# Substitutions in an antibody Fv against a MarR family transcriptional regulator

The target was a MarR family transcriptional regulator: MGNQTMAHDGINMHEEMRRAFALLSGKWKLEILWLLNQRVHRFGELRKGIPGITQHMLTAQLRELEADGLISRTVFAEVPPRVDYEMTSKARGLGPTMEALTAWWSEHGSSVPQKRSVSSGRRAKDVK

The starting Fv, with VH and VL each numbered sequentially, was: VH: EVTLKESGPALVKPTQTLTLTCTFSGFSLLKMFTAVGWIRQPPGKALEWLANIDYADMKNYNPSLKNRLTISKDTSKNQVVLTMTNMDPVDTATYYCARKLFFSFQVWGQGTMVTVSS VL: DIQMTQSPSSLSASVGDRVTITCLASEDIYKYLAWYQQKPGKAPKLLIYAAGYLKSGVPSRFSGSGSGTDYTLTISSLQPEDFATYYCQQRLKISFTFGGGTKVEIK

Predicted structure:
């Protein structure tokens, strides 16, 4: 895919593709979505399921995912309040696309020089 | 060169507990997004998913098998163990373990036939 | 749970025929659907994931399509090695339900 733009249509496709990839580029966003794809989670369950994530980082990533419409947050009136997180239908629509990307990477990723793997910008870590 | 192999008894009596072990190589359950699952197939019938366990020790079970299933892993031995209680002749099937990478069961073991009879 | 209704349950076709197998989900599964091939006495083999993507090494005569609740596996020109039973599986919800299977016999 080239780096061409279509600025004459009022749409910069290069920038739109950058925005699309940036949607999932937060350090822990793919891990969060992986867990939520399987079932609804509470905050503590998400934190336990992502080694190395701090409470502050998890909170920040969840806020961004919610703002982007990829997850929903539901508060139940209990003592203490129960907060459930789940994947939205918008985010579920990305699942097949991410699976295809992972399959492609599984076949071709070993040929990519390892010394640059973390500098690719928009690619989430370990999307296999 | 990912491989999985099922082991366990070929014959189980009704009411007994079945224990199956999946021994695998070529991957590690310590890596993120990796899981091992169990699927069974009664002779001449459709496939039925039973359970998976992933790298974070998240366990998912088929709801229709209500509390009969337990799955666990031993990552140092590259093993996953499935336990199924209160076996019945209708549970006679070939039992498969398979590696789940992301959403799909991409590599399957050859299966082990378990017969439940008196 | 999401029910998967697969049709037909069996079919007979000649080498070179176009074969179509249908899988109907009881609710929208957002293309979280896989197709597997199983030959007698063997473990299943993944053919198609995400409704329409061929796994590496699968012949191009196989294709998948569909969205929502309706999904189709097509073999454009049946070959002798395609004698097998085919299963769909939804992968959206935990039960990960399989269809009942379609046995393809070559005649």

All structures and effects on binding described here were computed, and none was measured.

## Trial 1: VL Y49P and Y53W

Set against the starting design, the VL Y49P/Y53W variant was predicted to bind far worse. Framework residue VL Y49 had lain across target E99, A100 and A103, with VL Y53 also against A100. The variant could not be placed reliably, so there were no new contacts to read. Proline may have distorted the approach to CDR-L2, but its effect could not be separated from the tryptophan's.

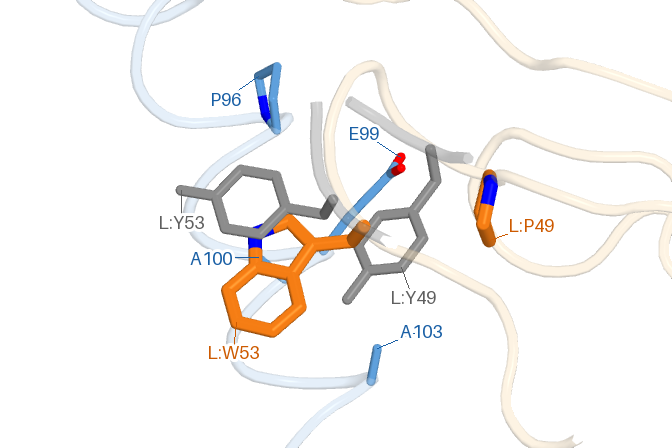
VL Y49P and Y53W beside target P96, E99, A100 and A103, with old side chains gray, new ones orange and target residues blue. Each close-up shows one of several predicted models, with close polar atoms joined by dashes; a bond that most other predictions lack is treated as absent in the text.

## Trial 2: VH M58V and N60Q

For VH M58V with N60Q, the computed verdict was neutral, and the starting design remained the current lead. In CDR-H2, M58 had reached target L35, Q38, R39 and H41, whereas the shorter valine met only Q38. VH Q60 still hydrogen-bonded to target Q38, now through that residue's backbone. The methionine's long reach appeared dispensable.

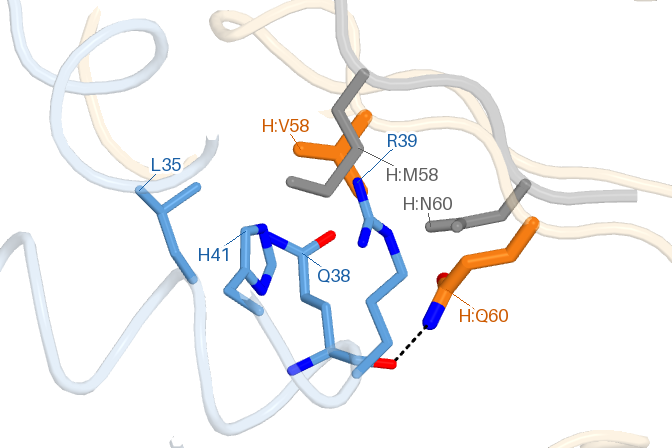
VH M58V and N60Q near target L35, Q38, R39 and H41.

## Trial 3: VH F102M

Introducing VH F102M improved predicted binding, and the substitution was kept. In CDR-H3, methionine retained the phenylalanine's contacts with target W34, M98 and E99 and added T102. VH F103 gained a backbone hydrogen bond to target E99, while VH M58 let go of target R39 and H41. A flexible side chain probably fitted between the helices more comfortably than a rigid ring.

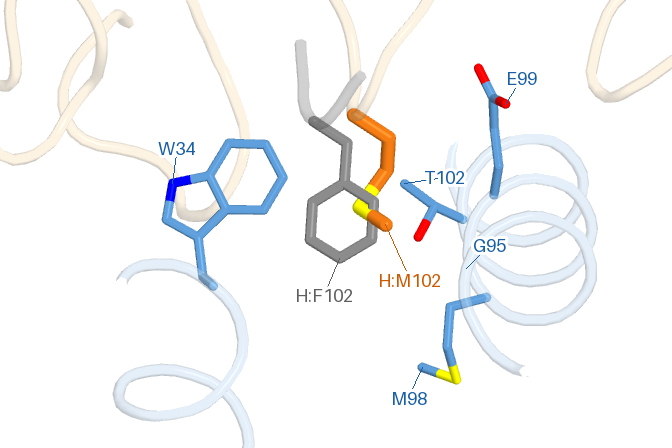
VH F102M among target W34, G95, M98, E99 and T102.

## Trial 4: VH M32S and S104N

Compared with the current lead, the VH M32S/S104N variant showed weaker modelled binding and was dropped. VH M32 had rested on target L30 and E31, but serine found no lasting partner. VH N104 still hydrogen-bonded to target E99, though without the backbone bond S104 had made. E99 also lost its packing with VH M102 and its backbone bond from VH F103. Either substitution could have been responsible.

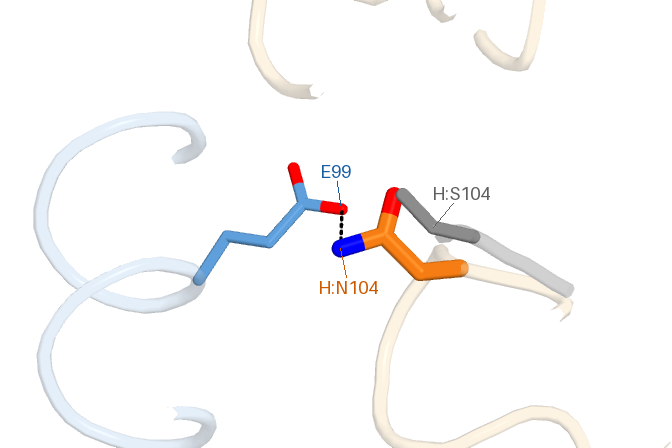
VH S104N beside target E99.

## Trial 5: VH Y55F and M58V

The pair VH Y55F and M58V came out neutral for predicted binding and was not adopted. Phenylalanine sat against target W34 as tyrosine had, suggesting that the hydroxyl was unnecessary. Valine only grazed target L35 and Q38, where methionine had packed, again with no evident net cost.

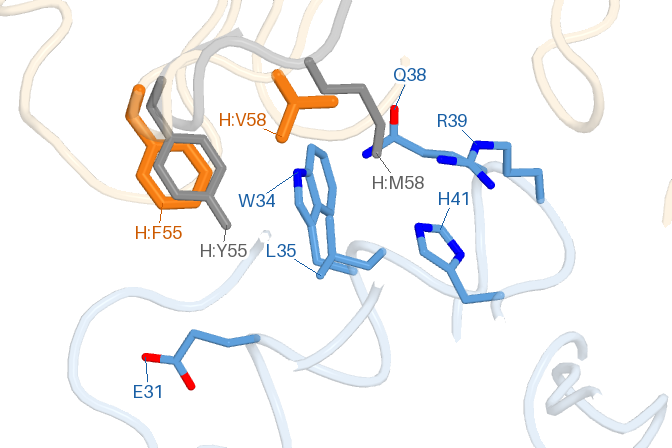
VH Y55F and M58V with target W34, L35, Q38 and their neighbours.

## Trial 6: VL Y32Q

With VL Y32Q came a decline in predicted binding, so the tyrosine stayed. This CDR-L1 residue had covered target G95 and P96 while hydrogen-bonding to N37 and the backbone of R92. Glutamine preserved the packing but not the bonds, and VH M102 and F103 loosened their hold on target E99. Tyrosine seemed well suited here, laying a flat ring over the helix and holding a hydroxyl near polar partners.

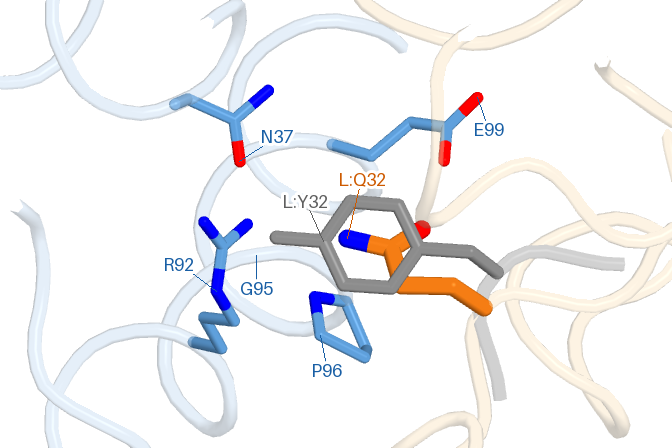
VL Y32Q with target N37, R92, G95, P96 and E99.

## Trial 7: VH A56L and N60Q

The VH A56L/N60Q variant surpassed the current lead in modelled binding and replaced it. VH A56 had merely brushed target G49, whereas leucine reached target L35. VH Q60 kept a hydrogen bond to target Q38 and also packed against it. The new leucine pairing plausibly buried more hydrophobic surface, although neither substitution was tested alone.

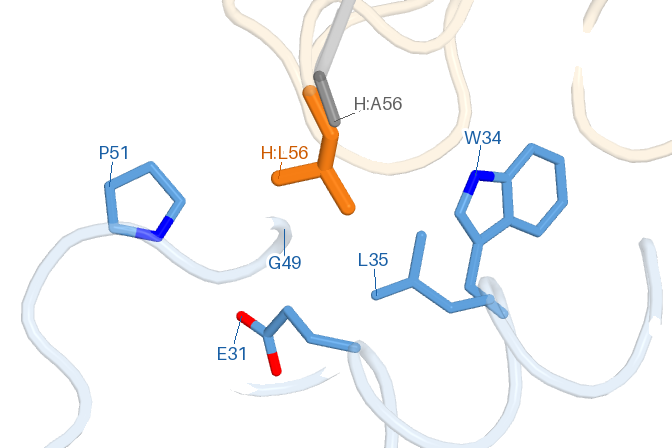
VH A56L near target E31, W34, L35, G49 and P51.

## Trial 8: VH Y55R and VL Y49M

The prediction for VH Y55R with VL Y49M was destabilizing for binding, and both were discarded. Arginine did not maintain the tyrosine's contact with target W34, and the hydrogen bond from VH D54 to that tryptophan disappeared. VL M49 still met target E99 and A103 but missed A100, and VL Y30 left target S89. Both sites may have preferred a broad aromatic face.

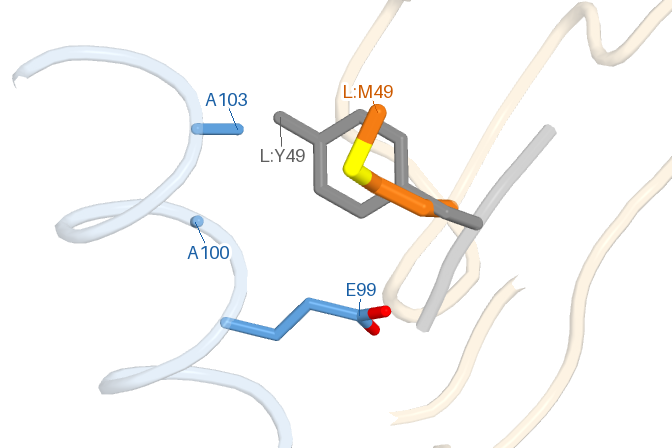
VL Y49M against target E99, A100 and A103.

## Trial 9: VH M102G and VL Y30R, K31Q and Y32F

Combining VH M102G with VL Y30R, K31Q and Y32F produced a large fall in predicted binding, and the current lead stood. Glycine gave up the methionine's packing with target M98, E99 and T102 and scarcely reached W34, which VH F103 also lost. VL R30 held target S89 but not R92, and VL Q31 largely withdrew from target P96. VL F32 still covered target G95 and P96 but lacked the hydroxyl to bond with N37 and R92. The cost probably reflected several of these losses.

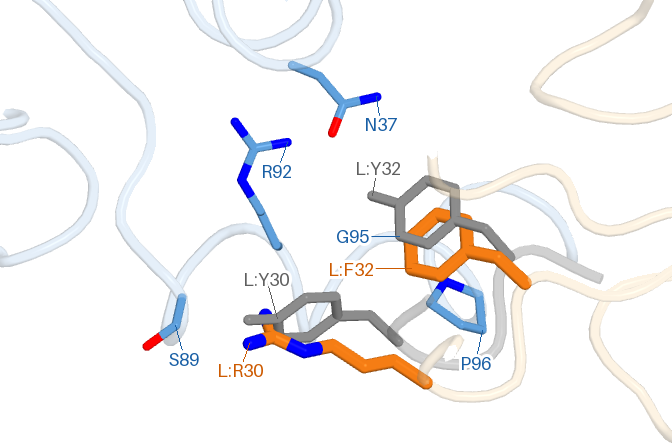
VL Y30R and Y32F with target N37, S89, R92, G95 and P96.

## Trial 10: VH D54W and S104N

Beside the current lead, the VH D54W/S104N variant was far inferior in computed binding and was set aside. VH W54 packed against target W34 in place of the aspartate's hydrogen bond. As in the earlier S104N trial, the backbone bonds from VH 103 and 104 to target E99 vanished, suggesting that asparagine fitted this loop poorly. VH F103 also lost target N37 and VL Y30 lost target S89, while VH L56 picked up target P51.

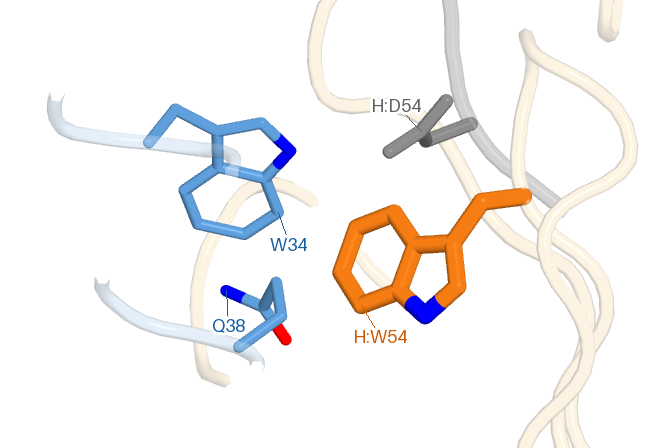
VH D54W beside target W34 and Q38.

## Trial 11: VH Y55F and VL K31G

VH Y55F with VL K31G was computed to be neutral, leaving the current lead in place. Phenylalanine again preserved the contact with target W34, although VH F103 slipped off that residue. Glycine surrendered most of the lysine's contact with target P96, which therefore seemed a modest contributor.

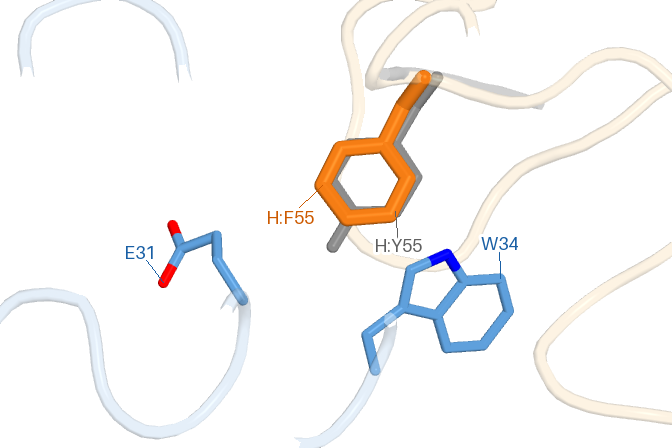
VH Y55F next to target E31 and W34.

## Trial 12: VH Y55F and M58T

Introducing VH Y55F and M58T gave better predicted binding, and both were carried forward. VH F55 stayed on target W34, while VH T58 kept target L35 but not Q38. VH Q60 lost its hydrogen bond to target Q38, and VH F103 lost target W34 and N37. These contact changes did not explain the improvement.

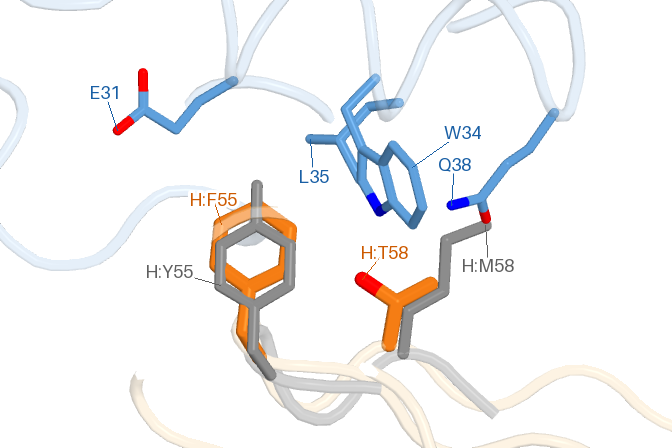
VH Y55F and M58T with target E31, W34, L35 and Q38.

## Trial 13: VL L92F

The VL L92F variant was about level with the current lead in modelled binding and was not retained. In CDR-L3, phenylalanine leaned on target R92 as leucine had, while VL Y30 and Y32 lost their packing with that arginine. The larger ring apparently offered no net advantage.

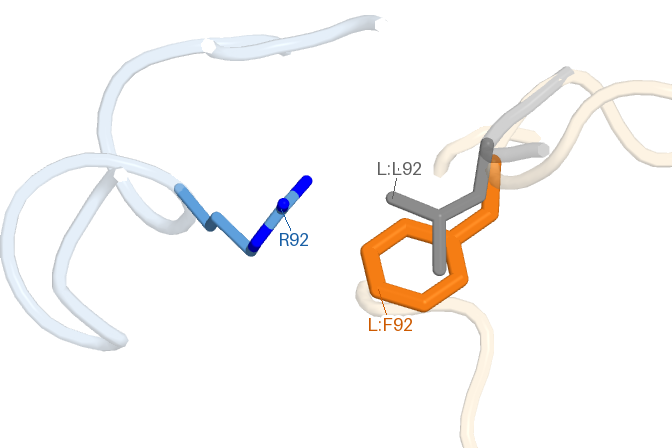
VL L92F against target R92.

## Trial 14: VH F55Y, L56R and F103P and VL Y32W

The computed verdict on VH F55Y, L56R and F103P with VL Y32W was strongly destabilizing for binding, and none was kept. VH Y55 only skimmed target W34, and VH D54 lost it altogether. VH R56 kept target L35 but exchanged E31 for a hydrogen bond to the G49 backbone. VH P103 retained target E99 but not G95, and VL W32 still bonded to the target R92 backbone but only packed against N37. Restored contacts from VH Q60 and M102 did not compensate. Proline may have strained CDR-H3, but no single cause was isolated.

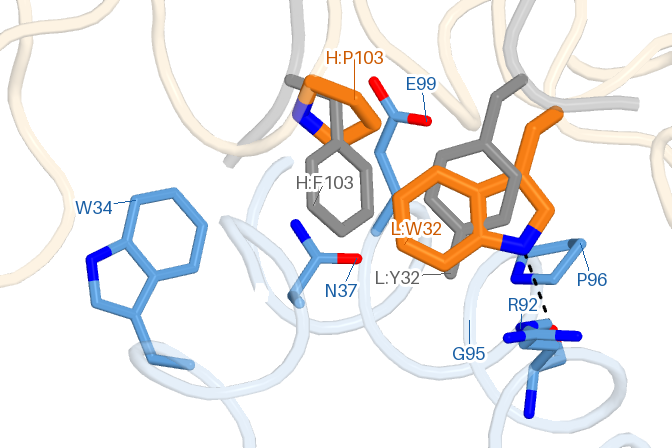
VH F103P and VL Y32W among target W34, N37, R92, G95, P96 and E99.

## Trial 15: VH A35G and VL Y30L, Y53H and L92F

Adding VH A35G with VL Y30L, Y53H and L92F raised predicted binding, and this variant became the current lead. VH 35 had no stable target contact before or after. VL L30 and F92 met target R92, and VL H53 met target A100, just as their predecessors had. Elsewhere, VH M102 and F103 regained target W34, F103 regained N37, and VL R91 lost a salt bridge to target E99. The benefit may have come indirectly from a reseated CDR-H3, but it could not be assigned to one substitution.

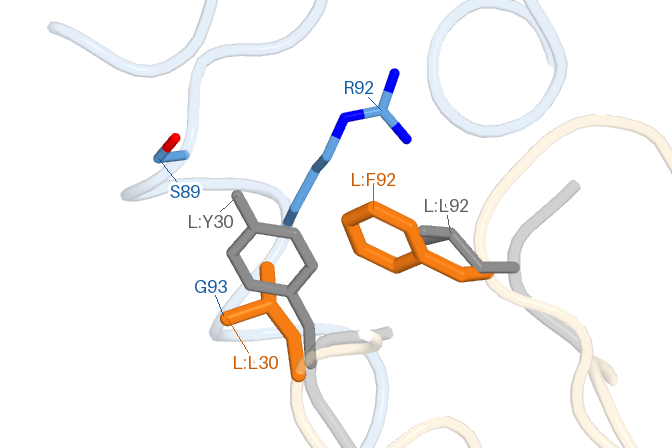
VL Y30L and L92F near target S89, R92 and G93.

## The final design

The best design came from trial 15 and was predicted to bind far better than the start, with a confidently modelled interface. It carried VH A35G, Y55F, A56L, M58T, N60Q and F102M, and VL Y30L, Y53H and L92F.

Its sequence was: VH: EVTLKESGPALVKPTQTLTLTCTFSGFSLLKMFTGVGWIRQPPGKALEWLANIDFLDTKQYNPSLKNRLTISKDTSKNQVVLTMTNMDPVDTATYYCARKLMFSFQVWGQGTMVTVSS VL: DIQMTQSPSSLSASVGDRVTITCLASEDILKYLAWYQQKPGKAPKLLIYAAGHLKSGVPSRFSGSGSGTDYTLTISSLQPEDFATYYCQQRFKISFTFGGGTKVEIK

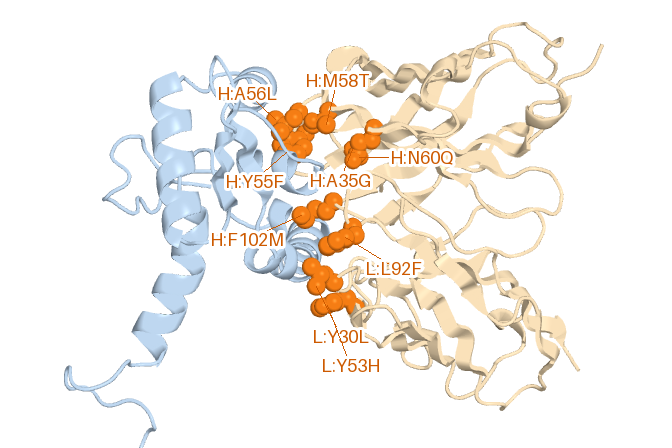
The final complex, with the target pale blue, the binder pale orange and side chains that differ from the start as orange spheres.

## What the predictions favored

The predictions favored hydrophobic coverage of target W34 and the helix from G95 to A103, secured by well-placed hydrogen bonds. The clearest preferences were methionine at VH 102, reaching between target W34 and M98, and tyrosine at VL 32, covering target G95 and P96 while bonding to N37 and R92.

Evidence from combined substitutions supported VH F103 and a small serine at VH 104 beside target E99, aspartate at VH 54 and an aromatic ring at VH 55 against target W34, and leucine at VH 56 against target L35. It likewise supported keeping VH M32 and VL Y49. VH 58 and VL 31 and 92 were more tolerant.

The changes to avoid were those seen in designs predicted to bind worse: proline at VL 49 or VH 103, glycine at VH 102, serine at VH 32, asparagine at VH 104, tryptophan at VH 54, arginine at VH 55 or 56, and every replacement tried for VL Y32.